The target is a DUF4168 domain-containing protein from Corallococcus.

Target sequence: MAGVNGVGGGGNVQQTRSSGSSEAEKTQVYKDALGSAVNQLAKDKGSVRYLGDSRIEKMKTKVNDEMAKFMQANPNATKEEIKAQADKVISKHQGNTLFEKIRDDNFFNNLMKRRKELLSDMWG

Starting nanobody, numbered sequentially along the chain: DVQLQESGGGLVQAGGSLRLSCAASGSISSFFERGWWRQAPGKEREFVARILFLGSTELADSVKGRFTISIDSAENTLALQMNRLKPEDTAVYYCFAELFNDYWGQGTQVTVSS

Predicted structure:
Amino acid sequence: MAGVNGVGGGGNVQQTRSSGSSEAEKTQVYKDALGSAVNQLAKDKGSVRYLGDSRIEKMKTKVNDEMAKFMQANPNATKEEIKAQADKVISKHQGNTLFEKIRDDNFFNNLMKRRKELLSDMWG
Amino acid sequence: DVQLQESGGGLVQAGGSLRLSCAASGSISSFFERGWWRQAPGKEREFVARILFLGSTELADSVKGRFTISIDSAENTLALQMNRLKPEDTAVYYCFAELFNDYWGQGTQVTVSS
Repeated sequence: MAGVNGVGGGGNVQQTRSSGSSEAEKTQVYKDALGSAVNQLAKDKGSVRYLGDSRIEKMKTKVNDEMAKFMQANPNATKEEIKAQADKVISKHQGNTLFEKIRDDNFFNNLMKRRKELLSDMWG
Repeated sequence: DVQLQESGGGLVQAGGSLRLSCAASGSISSFFERGWWRQAPGKEREFVARILFLGSTELADSVKGRFTISIDSAENTLALQMNRLKPEDTAVYYCFAELFNDYWGQGTQVTVSS
């Protein structure tokens, strides 16, 4: 309706909506998606203990960097598109973080197993 | 953890200019917002200018037309160009960033004399 095909009678005061208001709403969609994912990790106490705060913070940083690039490259993305991309990026980095932890634990465990086997062979 | 460090404050005559800089330890382009706030003696800290996540800028009405905010991505710094300074602009200026927490610099004094 603001686009009436004629100027309405008199001087319409055009309220310039700050682009920050619309931008803030889009940013909030991403912030909510990340917050929900982090909260879900907190409810799964095994995941929090297993990954640790440092890995979770690094994961959040990687997600944020990727989403910043996406949103800056796609200024016309809808809230729904931002949500979908956020969920995808979050899922990817959660998976990468878990894989890295499992890999690192397996390496450490193999070292400890080998050390125990060497000690057992010496006494055993 | 993000660390912010302001520079560029000082004493200037009314009508003069100053340029504040804020160095950040994290990628300043990835913050949800970054900007400047100021606090005059005996007053509450007040908003000056910010750049939002997608690059939109917002300035307080009291500084529009006089102050300009920008990011230098190569230097990873936030700048506030302050022109036509008034005694009313005298304050400690704080760099602010929002990422997963709110982060504040230690502040830089700007003093505008008559």

All structures and outcomes here are a model's predictions, plausible but never measured.

Relative to the starting design, L54Y/N101R makes the predicted interaction with the target stronger. In CDR2, L54 lies against target E23 and M71. Tyrosine keeps both neighbors, reaches target A68, and adds side-chain hydrogen bonding to E23 and a backbone bond to target Q72. As the binder shifts, its E58 bonds to target S21 and its S56 loses a bond to E23. Position 101 makes no lasting contact either way, so tyrosine is the likelier contributor, though it is not tested alone. This mutant becomes the running best.

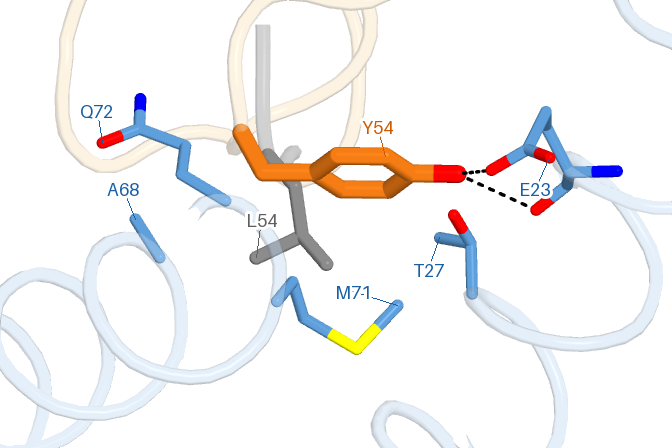
L54Y, with the old binder overlaid on the new pose, the old side chain gray, the new one orange, and target E23, A68, M71 and Q72 blue. In every panel, a dashed line is a polar contact in that particular model; only those that persist from model to model count as bonds in the text.

Engineered into the running best, F53I is predicted to loosen binding greatly. Binder F53 nestles among target T27, Y30, M67 and A68, and with isoleucine the model finds no reliable placement. This largely nonpolar patch probably needs the reach and flat face of the ring.

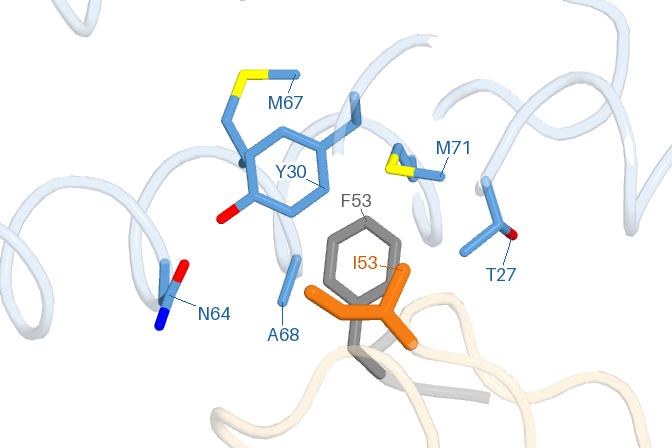
F53I among target T27, Y30, M67 and A68.

If Y54F/E98I is made, binding is likely to be far poorer. The binder gives up the hydroxyl that can bond to target E23 and the carboxylate that pairs with target K31. No dependable complex emerges, and either loss could be responsible.

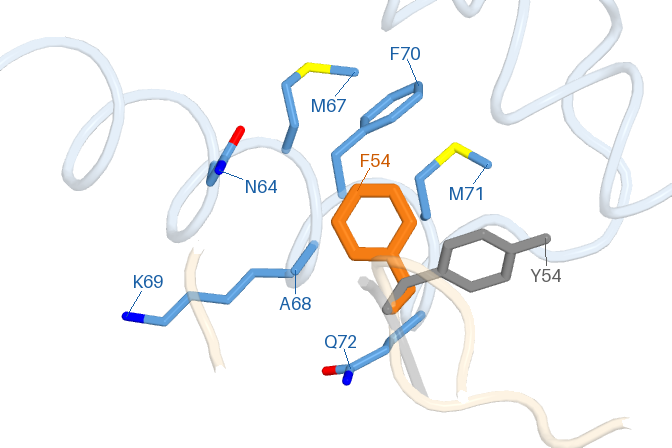
Y54F, overlaid on the earlier pose, near target A68, M71 and Q72.

According to the structural model, S30R/E33W/S56W increases binding. Binder E33 and S56 only graze the target, whereas in the adjusted pose W33 rests on target S18 and T27, and W56 on target E23. The broad rings plausibly bury surface that the smaller residues leave open. Binder position 30 loses its backbone bond to target N64. All three replacements carry forward.

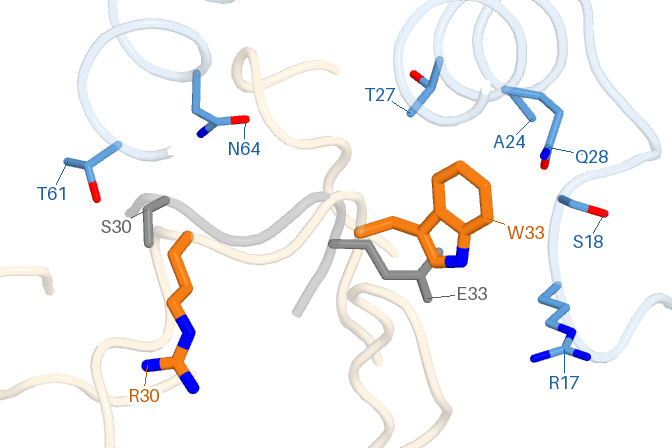
E33W and S30R with target S18, T27 and N64.

For the binder carrying R50K/L52Q/E98Q, predicted association is strongly disfavored relative to the running best. Binder R50 has only glancing contacts, but L52 leans on target E23 and E98 forms a salt bridge with target K31. The glutamines make the former polar and the latter neutral, which may explain why the mutant cannot be placed with confidence.

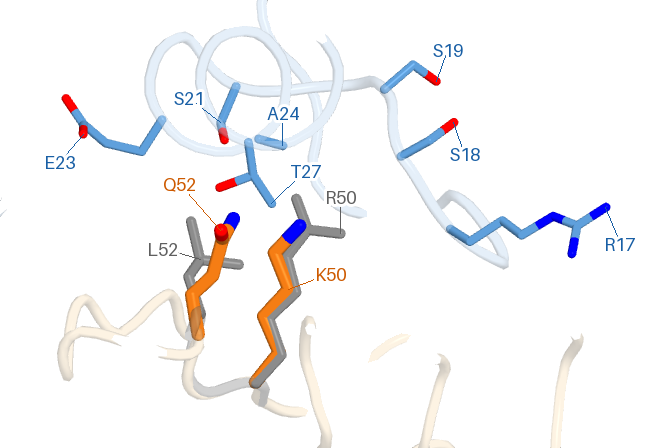
L52Q and R50K, overlaid on the earlier pose, near target S21, E23 and A24.

Under F32L/L59K/E98Q, modelled binding is much worse, with no convincing pose. In CDR1, F32 spans target Y30, K31 and L34, a surface that leucine may cover less well. The charge pairing with K31 is again removed, while binder L59 has no stable contact to lose.

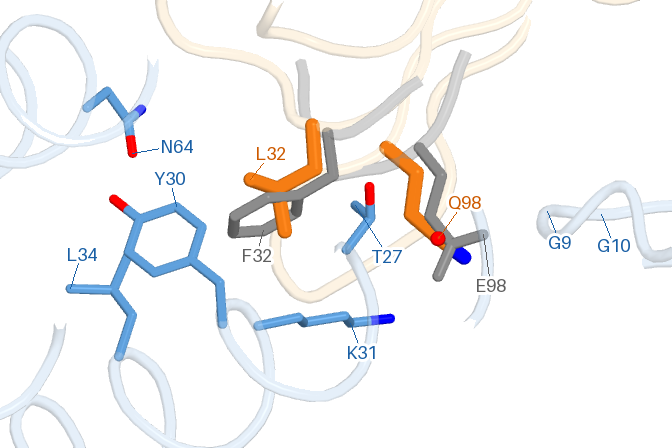
F32L and E98Q beside target Y30, K31 and L34.

Relative to the running best, F53Y/F100I makes the computed interaction much weaker. A hydroxyl on binder F53 may be awkward to bury near target M67 and M71, and CDR3 loses the ring that covers target L34 and G35. The resulting structure is too uncertain to distinguish these explanations.

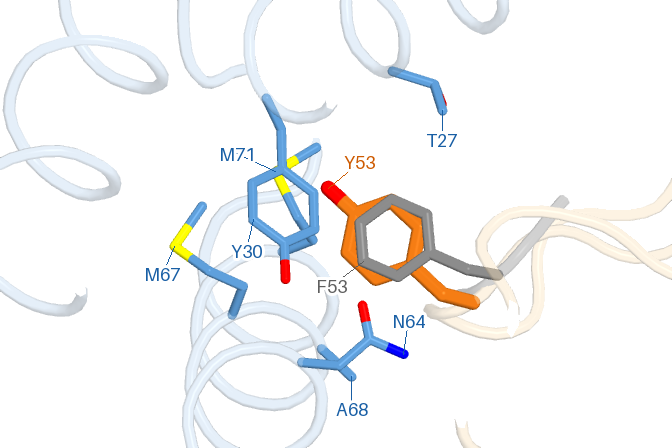
F53Y among target T27, Y30, M67 and M71.

Engineered into the running best, R30T/F100Y roughly preserves predicted binding. Binder R30 just brushes target N64, while T30 settles against target T61. Binder Y100 trades target L34 for K31 and hydrogen bonds to the backbone of target G35, and binder L99 gains a backbone bond to K31. New contacts need not bring a net gain, and neither replacement is kept.

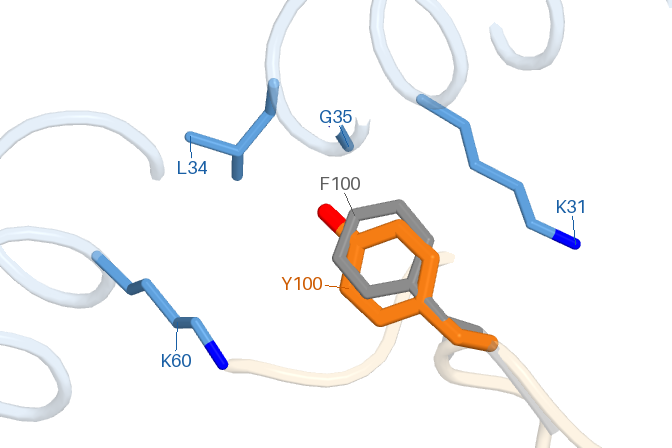
F100Y, with the old binder overlaid on the new pose, near target K31, L34 and G35.

If S29D/F53L/Y54F is made, binding is likely to be much poorer. Binder S29 only skims target N64, but the other two sites are closely engaged. Leucine removes the ring facing target Y30 and M67, and phenylalanine removes the hydroxyl available to target E23. Either could account for the lack of a credible pose.

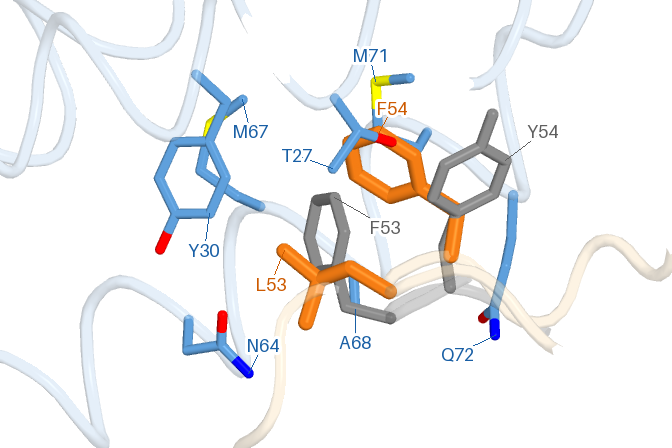
Y54F and F53L, overlaid on the earlier pose, with target Y30, M67, A68 and M71.

According to the structural model, L99D increases binding. In CDR3, L99 hardly meets target K31, but with aspartate the binder shifts and forms a backbone hydrogen bond to it. An acid may also suit the surroundings of this lysine better than an underused hydrophobic group, although D99 shows no salt bridge. The replacement joins the running best.

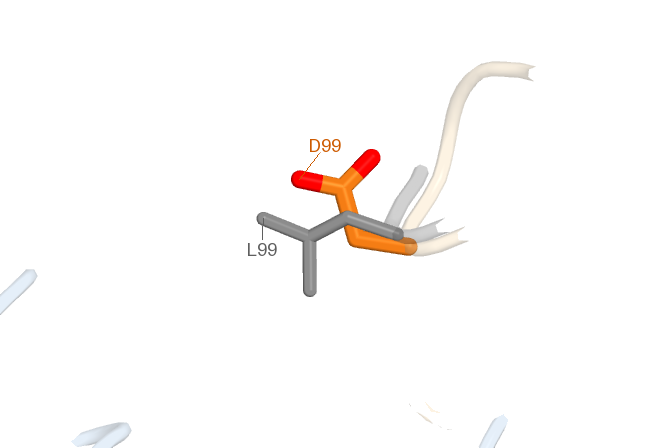
L99D, with no target residue close enough to be drawn.

For the binder carrying F32E/R50Q, modelled association is disfavored relative to the running best. Binder position 32 keeps target Y30 and bonds to target N64, but releases K31 and L34. Binder Q50 engages target S18, and binder D99 pairs with target K60 in the shifted pose. These polar gains apparently fail to repay the lost aromatic packing.

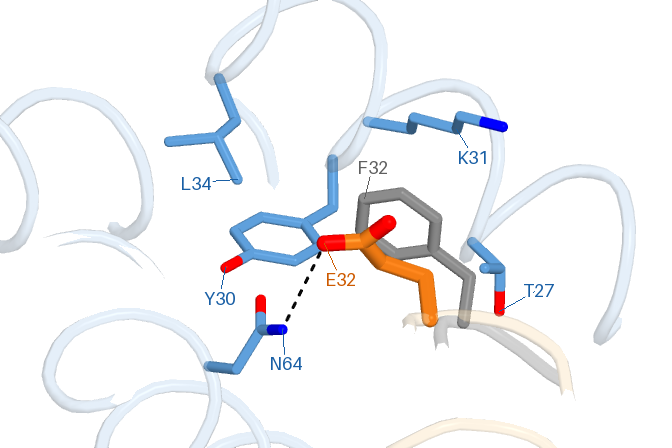
F32E with target Y30, K31, L34 and N64.

Under F32M/Y54F/D99Y, expected binding is far worse, and the complex cannot be modelled reliably. The binder loses its ring against target Y30 and L34, its hydroxyl near target E23, and an acid near target K31. Their separate costs are unknown.

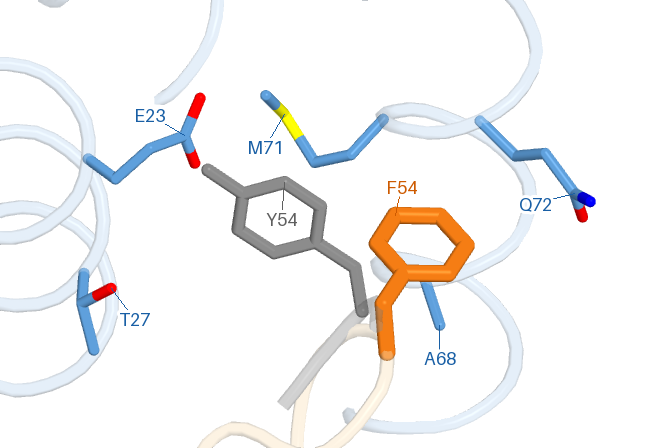
Y54F beside target E23, A68, M71 and Q72.

Relative to the running best, F53Y/Y54K/F100P makes the predicted interaction far weaker. Both CDR2 positions facing target A68 and M71 become more polar. Proline removes the ring over target K31, L34 and G35 and may also distort CDR3. No trustworthy pose remains.

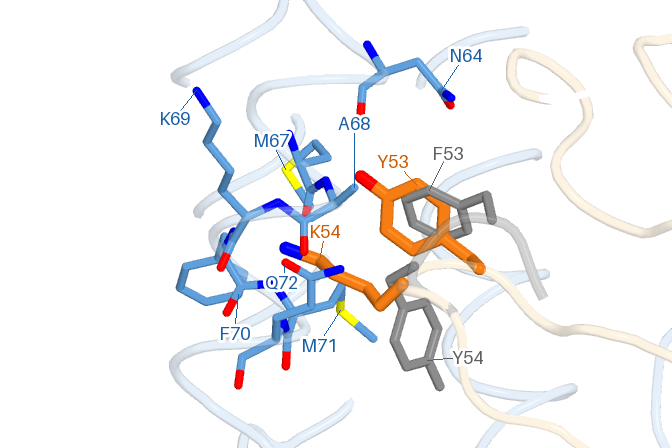
F53Y and Y54K, overlaid on the earlier pose, near target M67, A68 and M71.

Engineered into the running best, F53S/Y54W/F100L sharply loosens computed binding and leaves the placement unresolved. Serine is probably too small for the patch around target Y30 and M67. Tryptophan cannot reproduce tyrosine's hydroxyl near target E23, and leucine offers less surface to target L34.

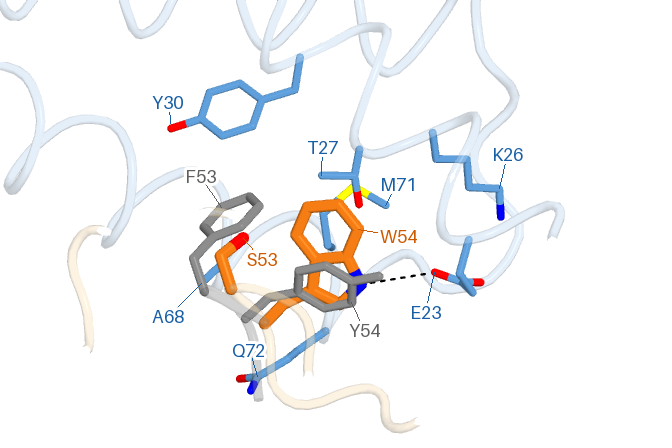
Y54W and F53S with target E23, Y30, A68 and M71.

If S29Y/R50L is made, binding is likely to be poorer. Binder position 29 keeps its backbone bond to target N64, while position 50 loses faint contacts with target S21 and A24. The shifted pose brings binder R30 near target K60, a possible repulsion, but also pairs binder E98 with target R17. The contacts do not clearly explain the decline.

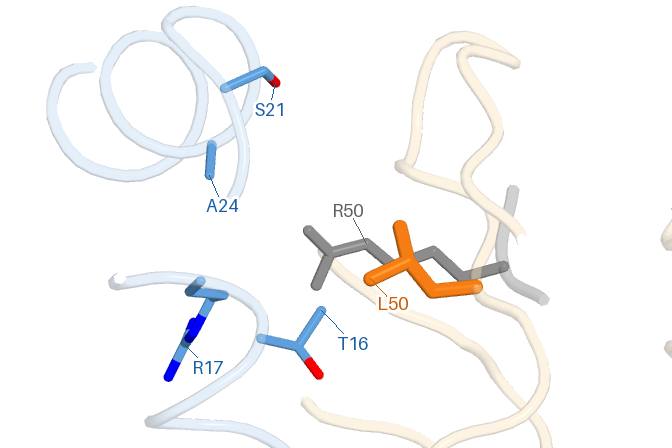
R50L near target R17, S21 and A24.

According to the structural model, W33E/Y54I/D99N greatly decreases binding. Binder position 33 lets go of target S18 and T27, and position 99 loses its bond to target K31. Binder I54 still meets target A68 and M71 but no longer holds E23. A new salt bridge from binder R30 to target D65 seems insufficient compensation.

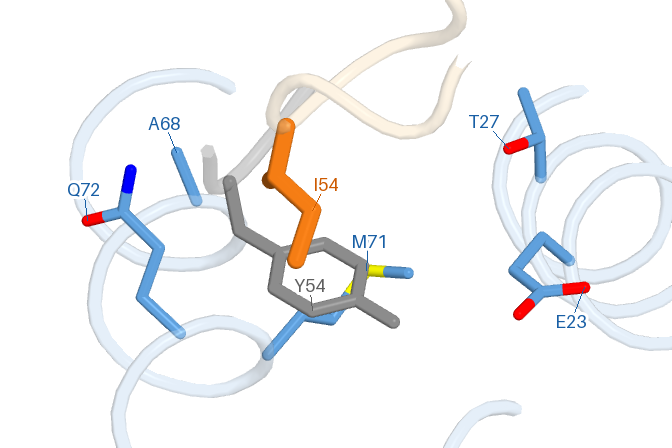
Y54I with target E23, A68, M71 and Q72.

For the binder carrying Y54A/W56S/E98D, predicted association is heavily disfavored relative to the running best. Binder D98 still pairs with target K31, and the smaller CDR2 residues hydrogen bond to target E23. However, two rings are gone, along with backbone bonds to target K31, N64 and Q72. Hydrogen bonding to E23 appears not to be enough.

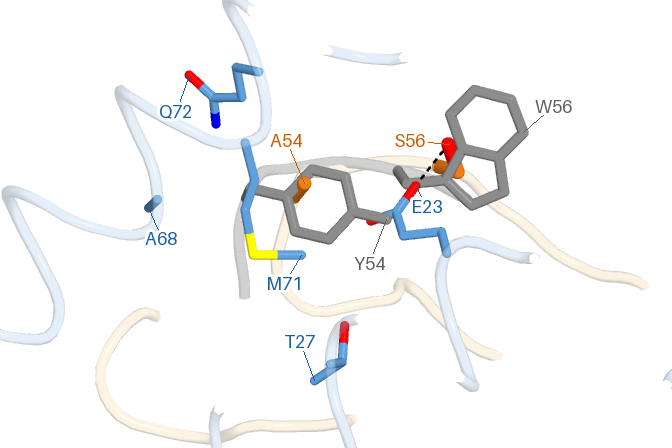
Y54A and W56S beside target E23, A68 and M71.

Under W33E/L52N/Y54I, computed binding is much worse. Binder positions 33 and 52 disengage, and I54 retains target M71 and Q72 but loses E23 and A68. Binder D99 switches from target K31 to K60, which also lies near the like charge of binder R30. Reduced packing around target E23 and T27 is a plausible cause.

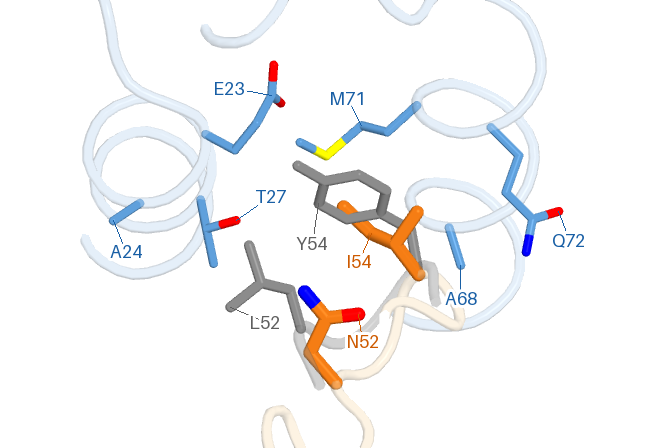
Y54I and L52N with target E23, M71 and Q72.

Relative to the running best, W33E/Y54L makes the predicted interaction far weaker, with no well-defined pose. Both replacements restore starting residues, removing the indole against target S18 and T27 and the phenol between target E23 and A68. This suggests that at least one of these rings matters greatly.

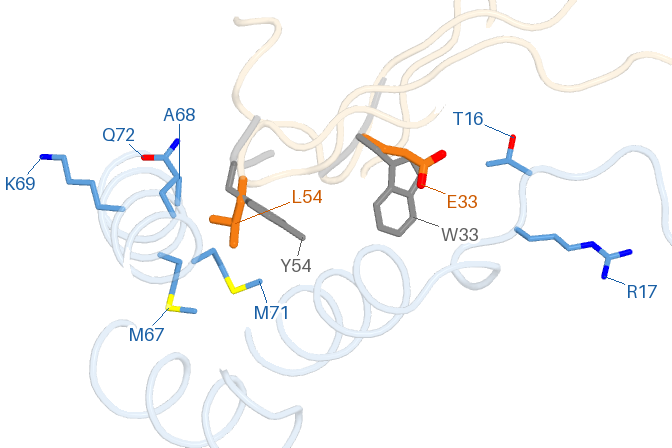
Y54L and W33E, overlaid on the earlier pose, near target R17, A68 and M71.

The overall best design carries S30R/E33W/L54Y/S56W/L99D/N101R. It is predicted to bind far better than the starting nanobody, with moderate confidence in the modelled interface.

Final sequence: DVQLQESGGGLVQAGGSLRLSCAASGSISRFFWRGWWRQAPGKEREFVARILFYGWTELADSVKGRFTISIDSAENTLALQMNRLKPEDTAVYYCFAEDFRDYWGQGTQVTVSS

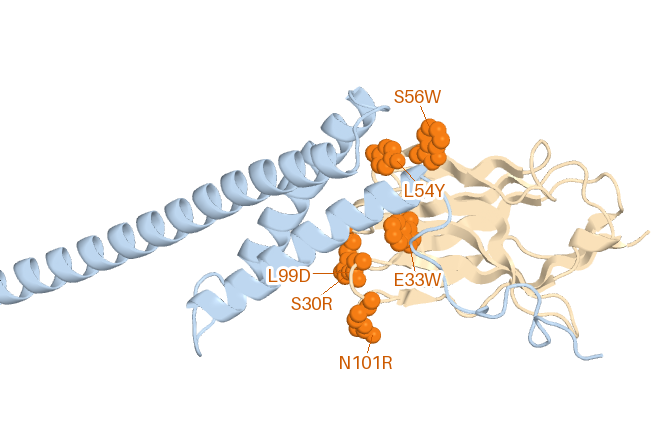
The final complex, with the target pale blue, the binder pale orange, and side chains that differ from the start as orange spheres.

The predictions favor a binder that lays aromatic side chains across the target's helices. The clearest case is phenylalanine at binder position 53, against target T27, Y30, M67, A68 and M71. Evidence from combined replacements also supports binder Y54, which joins packing to a hydrogen bond with target E23, and binder L52 and W56 against that same glutamate. Binder W33 covers target S18 and T27, while binder F32 and F100 meet target K31 and L34. Tyrosine appears tolerable at position 100, at least alongside R30T.

Near target K31, the model favors acids, with binder E98 supplying a salt bridge and D99 a backbone bond. Binder S29 and E58 add hydrogen bonds to target N64 and S21, respectively. The predictions argue against shrinking the aromatic residues, putting charges in their place or neutralizing the CDR3 acids, even when new polar contacts appear elsewhere.